Designing a minibinder for a Hymenobacter curlin-associated protein

The binder covers a surface of the Hymenobacter curlin-associated protein made mostly of β-strands near the C-terminus, with their adjoining loops. None of these binders has been made or assayed, so structures and outcomes alike are computed.

Target sequence: MKKLLNSAALLVALLLLLQPARAQQASDDDELGGASALVRRVGSLDEVRQLLATPGTRNQAMLVQQGNANRLTVDQQALTGSASNLVQLEQIGDYNLLNVQQQGSGLEQRVVQQGNGNEVASRMRGSEVESVISQSGNANRVQQDLNVNQRTYVIEQTGGRNELIQRENSQGTPVGYEVRMTGNMRVVIEHGP

Starting binder: MKLIKHRLEIEVFDENGKIVKEKVVIFYTDEDSGGYIPLVTIHYDPKTKKLFVDVELIKREKR

Here is the predicted structure of the unmutated complex.
């Protein structure tokens, strides 16, 4: 099946190099619609690999959208002189919504949404935090609020109609965990005040 | 060392959005786990109406 040319027209491996930008308290909903998703074709795999591996204080984002009516908003605020923040996001399907906010250093968010009507709203504050979210199916939702340091969280939702509400604060929270949900359930995890 | 308490609130619903199962899961892990973290797998079988919650300590390769 030779769909690579058509997929390349719709599947653009977009490397969005975001300089530290002042995230205003204004409505972020217009960033995807008003500023439009920044789509930039990178000329070779080596360039992509090199951009993703560049160390420093710069925020880095890699965004891939395939399908219709997917919406994506990224707001990264790095601390001056701190480690890079990284976002790797893929939306495959229709009507997927993804909102990621990072305030800190060494923050890493990877999200894959595969299917329809999936939602992720993630806010990360702190340093040296890794979050990986995978949604496969329809109408899965993650609402994540992390205010921690040196933590790893992995979330896997399959089957559809899964909702995870995750709130993590630095005092007395665990160093990490992985949660797998297999459909039609709502889970609330809260640690700290 | 100190034990870390984990508490999960679980609701399972049918296709109409009605809650058919509710459970609170509490488990403890060692604060110094040698790089292991809990893997929680939550599965509901609508045929048997049984909710499975499995907790396994796993070692994540990148940390």
């Amino acid at each position: 099946m030779k769909k690579l040319l058509n997929s390349a027209a719709l599947l653009v491996a977009l490397l969005l190099l975001l300089q530290p930008a002042r995230a205003q308290q204004a409505s972020d909903d217009d960033e995807l619609g008003g500023a439009s998703a920044l789509v930039r074709r990178v000329g070779s795999l080596d360039e992509v690999r090199q951009l993703l591996a560049t160390p420093g204080t710069r925020n880095q984002a890699m965004l891939v959208q395939q399908g219709n009516a997917n919406r994506l908003t990224v707001d990264q605020q790095a601390l001056t002189g701190s480690a890079s923040n990284l976002v790797q996001l893929e939306q495959i399907g229709d009507y997927n919504l993804l909102n990621v906010q990072q305030q800190g250093s060494g923050l890493e968010q990877r999200v894959v949404q595969q299917g329809n009507g999936n939602e992720v709203a993630s806010r990360m504050r702190g340093s040296e935090v890794e979050s990986v979210i995978s949604q496969s199916g329809n109408a899965n939702r993650v609402q994540q609020d992390l205010n921690v340091n040196q933590r790893t969280y992995v979330i896997e939702q399959t089957g559809g109609r899964n909702e995870l509400i995750q709130r993590e604060n630095s005092q007395g929270t665990p160093v990490g965990y992985e949660v797998r949900m297999t459909g039609n359930m709502r889970v609330v995890i809260e640690h700290g005040p | 060392m100190k034990l870390i308490k984990h508490r999960l609130e679980i609701e399972v619903f049918d296709e109409n959005g009605k809650i058919v199962k509710e459970k609170v899961v509490i488990f403890y892990t060692d604060e110094d786990s040698g790089g292991y973290i809990p893997l929680v797998t939550i599965h509901y079988d609508p045929k048997t109406k049984k909710l499975f919650v499995d907790v396994e300590l796993i070692k994540r390769e990148k940390r």

The binder has 63 residues, and every residue named with a higher number is the target's. Its strand 1 runs along target Asn184 to Val188, and its strand 3 along Glu178 to Thr182. Each step alters the best design so far, and changes carry forward only where stated.

Step 1. By the model's reckoning, Arg7Tyr + Phe13Thr binds far more weakly than the starting design. In strand 1, Arg7 only grazes the target, while Phe13 pairs its backbone with Asn184 and rests against Met185. Threonine probably covers that methionine poorly, but the variant has no reliable pose in which to check.

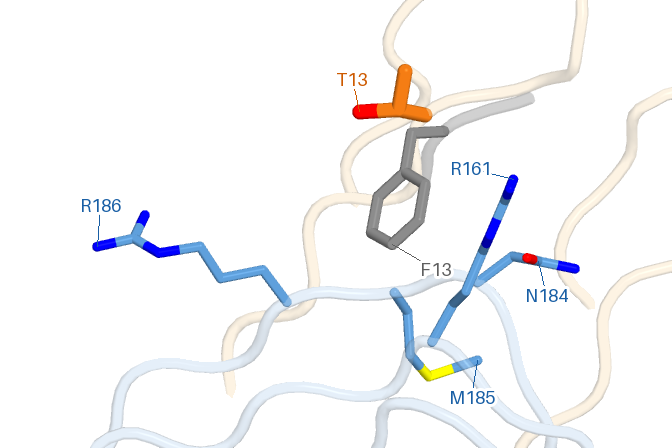
Phe13Thr overlaid on the earlier pose near Arg161, Asn184, Met185 and Arg186, with the old side chain gray, the new orange and target residues blue. Here and below, any dashes link polar atoms that lie close in one sampled model; the text goes by what most predictions agree on, which may be fewer bonds.

Step 2. Against the target, Lys5Ser + Phe13Leu is predicted to perform far worse than the starting design. Lys5, in strand 1, merely brushes His191. Leucine keeps position 13 hydrophobic, yet no dependable pose emerges. The aromatic ring may matter, although neither Phe13 replacement is tried alone.

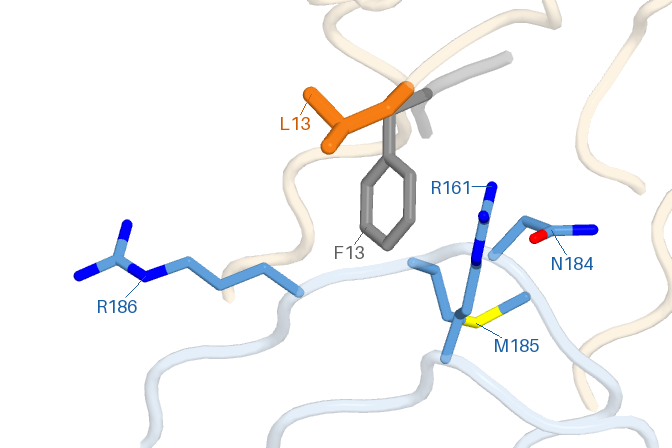
Phe13Leu overlaid on the earlier pose, beside Arg161, Asn184, Met185 and Arg186.

Step 3. With Glu9Gln + Glu11Ala + Glu15Asp in place, the modelled binder falls far short of the starting design. Glu9 and Glu11 pair their backbones with Val188 and Arg186, and loop residue Glu15 has a backbone hydrogen bond to Arg161. Alanine cannot keep Glu11's salt bridge with Arg186, a possible contributor, but the new contacts are uncertain.

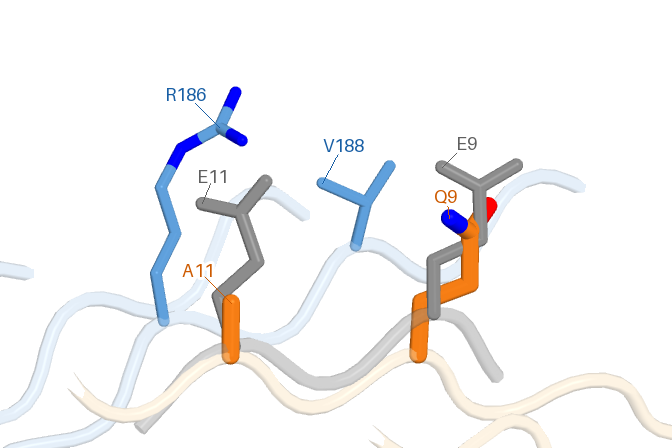
Glu9Gln + Glu11Ala overlaid on the earlier pose, beside Arg186 and Val188.

Step 4. Asp14Arg + Glu15Val + Arg60Phe, set against the starting design, is a far weaker binder in prediction. The first two changes make the loop beside Arg161 more positive, inviting repulsion. The third removes a loop arginine that bridges to Glu130 and lies against Val154. Either effect could explain why no clear pose is found.

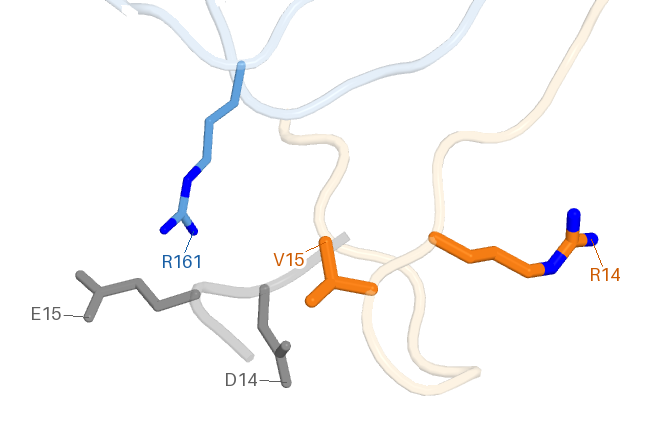
Asp14Arg + Glu15Val overlaid on the earlier pose, near Arg161.

Step 5. The model rates Glu9Gln + Glu11Lys about as good a binder as the starting design, which stays. Strand 1 slides along the target: position 9 pairs with Glu190 instead of Val188, and position 11 with Val188 instead of Arg186. His6 trades Pro174 for Val175 and His191, while Ile4 and Leu8 lose packing. Lysine may be tolerated because the shift takes it away from the like-charged Arg186.

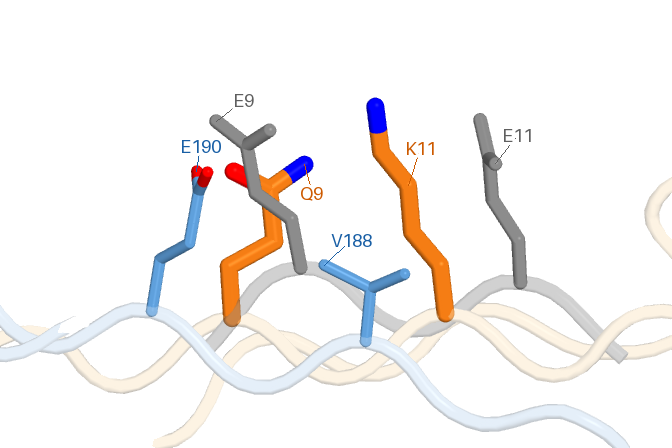
Glu9Gln + Glu11Lys beside Val188 and Glu190, with the old binder overlaid on the new pose.

Step 6. Ile42Trp + Lys62Trp is computed to perform worse than the starting design. Ile42, in strand 3, hydrogen-bonds through its backbone to Arg180 and Thr182 and nestles against Met185 and Val187. Tryptophan touches more residues but loses those bonds, and the binder shifts, suggesting too much bulk. Loop residue 62 escapes the like charge of Arg110 but only skims Tyr177.

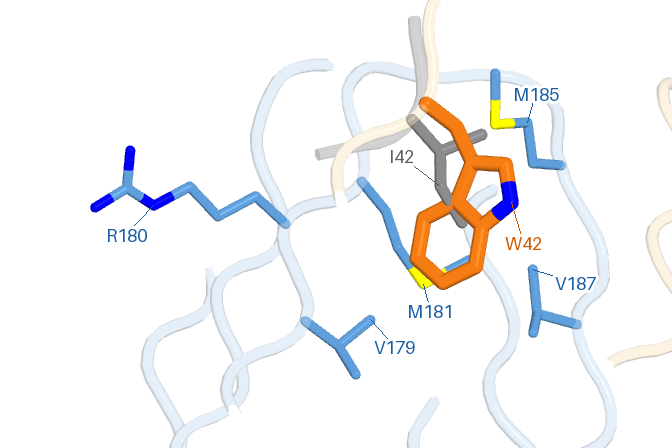
Ile42Trp among Val179, Arg180, Met181, Met185 and Val187.

Step 7. With Glu9Met + Leu39Arg, the binder is predicted to outbind the starting design, and it becomes the best design so far. Met9 keeps the backbone pairing with Val188 and adds side-chain packing there. In strand 3, Arg39 lies against Glu178 and Arg180 as leucine did, and adds a salt bridge to Glu178. That attraction plausibly outweighs repulsion from Arg180, though either change could supply the gain.

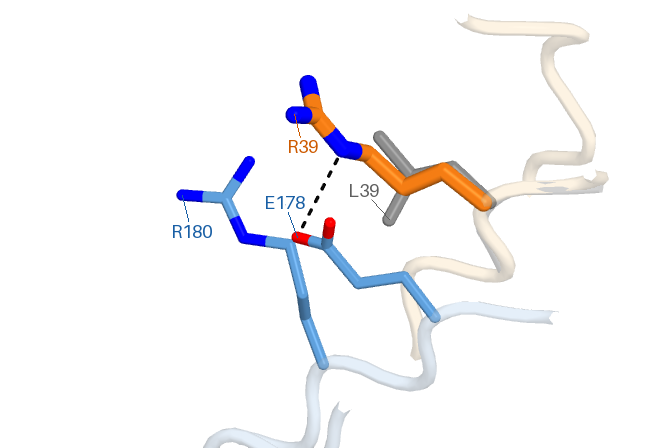
Leu39Arg beside Glu178 and Arg180.

Step 8. Asp14Trp + Tyr44Gln + Ile58Leu, set against the best design so far, is modelled as a far weaker binder. Loop residues Asp14 and Tyr44 make backbone hydrogen bonds with Asn184 and Thr182, and Ile58, in strand 4, scarcely reaches Glu178. New side chains might disturb those loops, but without a trustworthy pose the cause stays open.

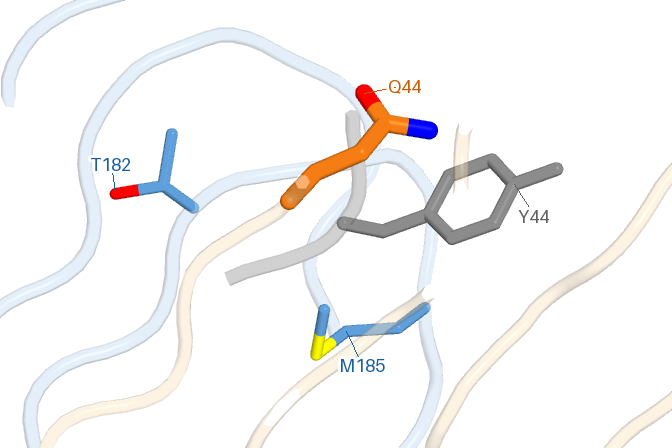
Tyr44Gln overlaid on the earlier pose, near Thr182 and Met185.

Step 9. By the model's reckoning, Ile4Val + Glu11Leu + Tyr44Glu binds far more weakly than the best design so far. Valine shortens the strand 1 side chain resting on Pro174, leucine cannot form a salt bridge with Arg186, and glutamate puts charge near Thr182. The variant finds no settled pose, and these effects cannot be separated.

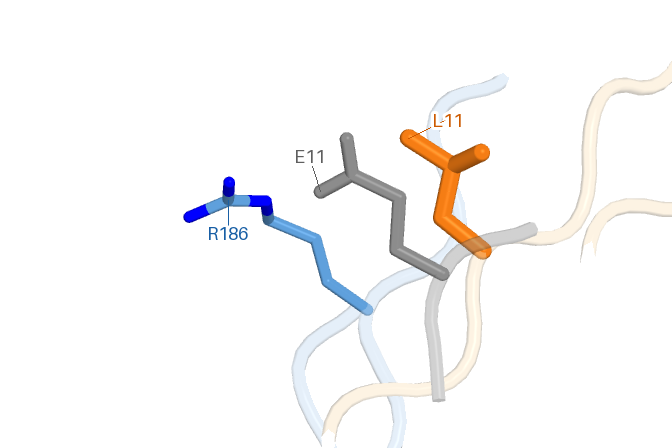
Glu11Leu overlaid on the earlier pose, beside Arg186.

Step 10. Phe13Glu + Ile42Tyr + Ile58Glu is expected to perform far worse than the best design so far. Phe13 and Ile42 both cover Met185, which a charged group and a bulky phenol probably suit poorly. Glu58 would also bring negative charge near Glu178. No convincing pose is available to test these ideas.

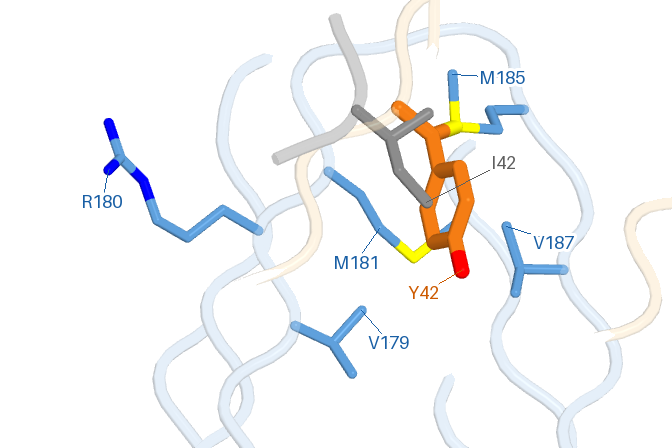
Ile42Tyr among Val179, Arg180, Met181, Met185 and Val187.

Step 11. With Glu11Leu + Arg39Met in place, the modelled binder badly underperforms the best design so far. Neutral side chains replace the partners of Arg186 and Glu178, and the pose becomes uncertain. Losing both salt bridges is a likely cause.

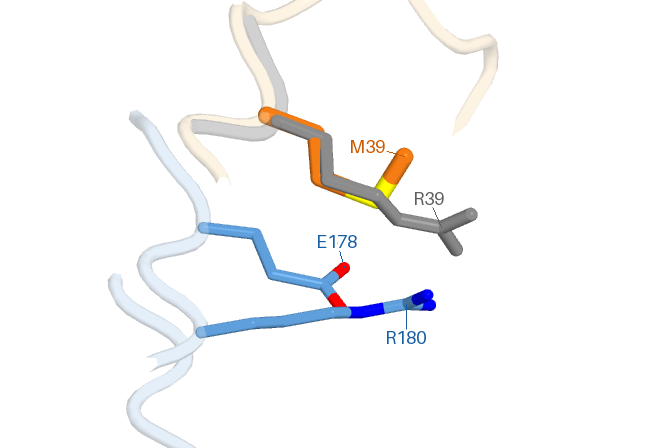
Arg39Met beside Glu178 and Arg180.

Step 12. Arg7Val + Val40His + Arg60Leu, set against the best design so far, is a weaker binder in prediction. Position 7 loses its backbone hydrogen bond to His191. Leu60 keeps contact with Thr152 but gives up Val154 and the Glu130 salt bridge. His40 preserves strand 3's pairing with Glu178 and Arg180 and adds packing against Val179, but the binder shifts and Leu8 leaves Val187.

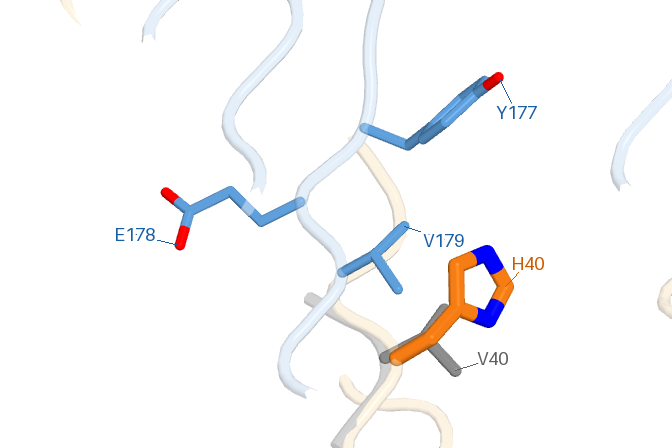
Val40His near Tyr177, Glu178 and Val179.

Step 13. The model rates Met9Glu + Pro46Lys + Asp54Pro a stronger binder than the best design so far, and all three changes carry forward. Glu9 keeps only the backbone pairing with Val188, so methionine's packing seems dispensable. Loop positions 46 and 54 have no lasting target contact and may act through the binder's shape. His6 gains Tyr177, and Ile42 and His43 regain hydrogen bonds to Thr182, while Phe13, Asp14 and Tyr44 each lose one.

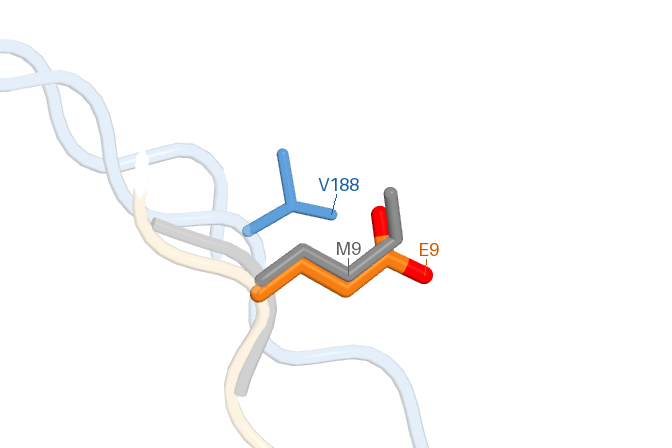
Met9Glu beside Val188.

Step 14. Against the target, Leu8Asp + Glu31Gln is computed to perform far worse than the best design so far. Leu8, in strand 1, sits against the hydrophobic Val187 and Ile189, whereas loop residue Glu31 hardly meets Val175. The variant lacks a reliable pose, most plausibly because burying aspartate's charge is costly.

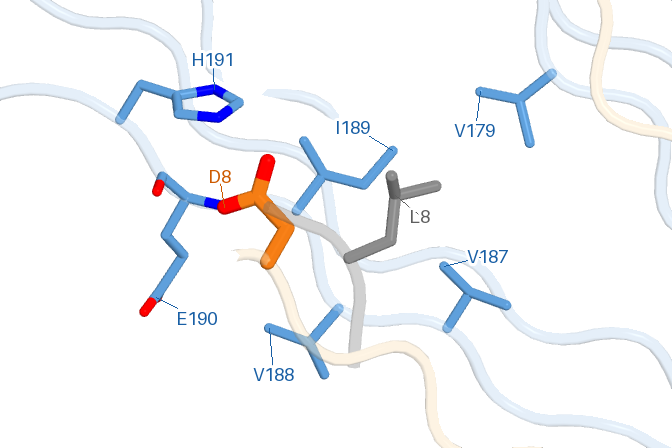
Leu8Asp overlaid on the earlier pose, near Val179 and Val187 through His191.

Step 15. With Tyr44His + Arg60Leu, the binder is predicted to underperform the best design so far. Position 44 only grazes Thr182 and Met185, before and after. Leu60 again loses Glu130 and Val154 while keeping Thr152, and His6 leaves Tyr177. The repeated pattern suggests that arginine's charge and reach are useful here.

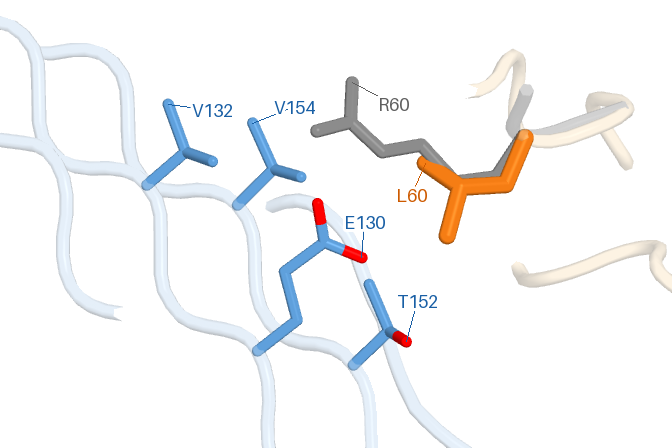
Arg60Leu near Glu130, Val132, Thr152 and Val154.

Step 16. Val40Met + Thr41Ser + Phe52Pro, set against the best design so far, is modelled as a stronger binder and takes its place. The long, flexible Met40 keeps the backbone pairing and reaches the ring of Tyr177. Its neighbor Ser41 largely lets go of Arg180, and loop position 52 still has no consistent target contact. Ile4 gains Gly172 and Thr173. The added packing may help, but no change is isolated.

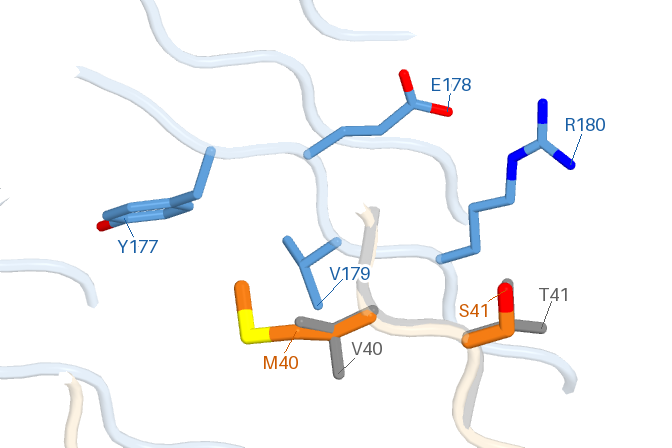
Val40Met + Thr41Ser beside Tyr177, Glu178, Val179 and Arg180.

Step 17. By the model's reckoning, Glu9Leu + Arg39Tyr is a weaker binder than the best design so far. Leu9 adds packing against Val188, and His6 engages His191 as Arg7 loses its bond there. Tyr39 still lies against Glu178 but forfeits the salt bridge and the contact with Arg180, probably the more important losses.

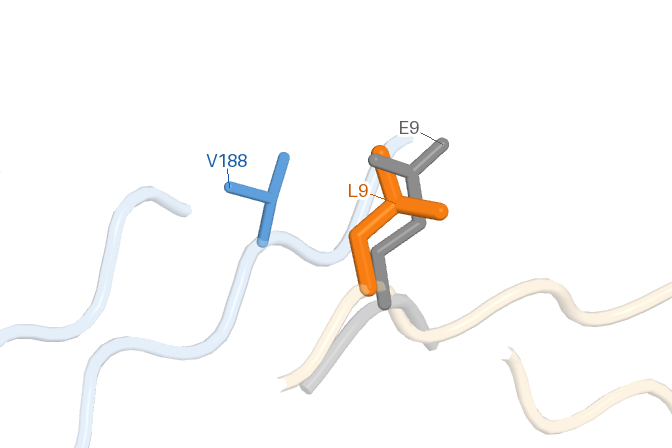
Glu9Leu beside Val188.

Step 18. Arg7Lys + Arg39Leu + Met40Val is expected to perform far worse than the best design so far. Lysine keeps the charge of Arg7, whose backbone bonds to His191. The other changes remove the side chains that bridge to Glu178 and reach Tyr177. Yet the starting design holds a pose with Leu39 and Val40, so these losses do not fully explain why this variant has none that is dependable.

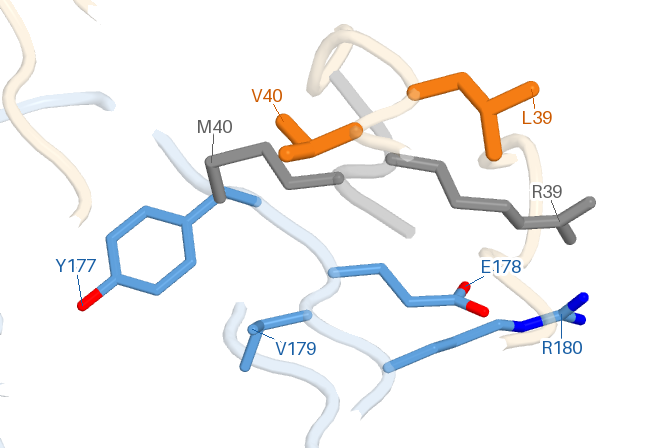
Arg39Leu + Met40Val overlaid on the earlier pose, beside Tyr177, Glu178, Val179 and Arg180.

The best design overall comes from step 16 and carries Leu39Arg + Val40Met + Thr41Ser + Pro46Lys + Phe52Pro + Asp54Pro. It is predicted to bind far better than the start, with a confidently modelled interface.

Final binder: MKLIKHRLEIEVFDENGKIVKEKVVIFYTDEDSGGYIPRMSIHYDKKTKKLPVPVELIKREKR

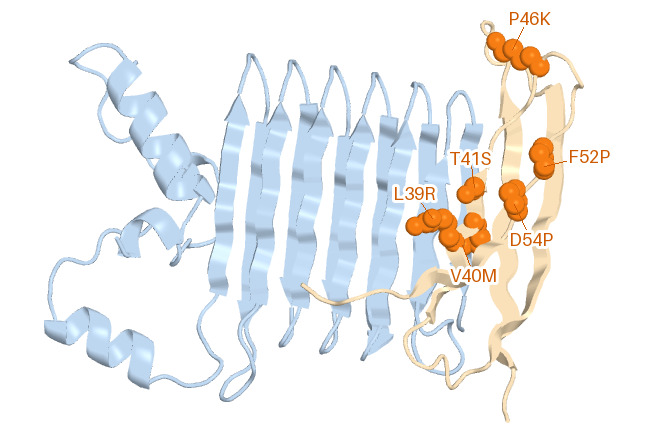
The whole final complex, target pale blue and binder pale orange, with side chains that differ from the start as orange spheres.

The predictions favor a binder that pairs backbones with two target strands, through positions 9, 11 and 13 on one side and 38, 40 and 42 on the other. They favor hydrophobic cover for Met185, Val187 and Ile189 from Leu8, Ile10, Phe13 and Ile42, with Ile4 against Pro174 and Met40 against Tyr177. Charges are best matched: Glu11 to Arg186, Arg39 to Glu178 and Arg60 to Glu130. Position 9 needs no hydrophobic side chain.

Because changes always come in groups, the cautions are inferences. The predictions argue against charge at positions 8 and 13, smaller side chains at 13, bulky aromatics at 42, and neutral replacements for the salt-bridging residues at 11, 39 and 60.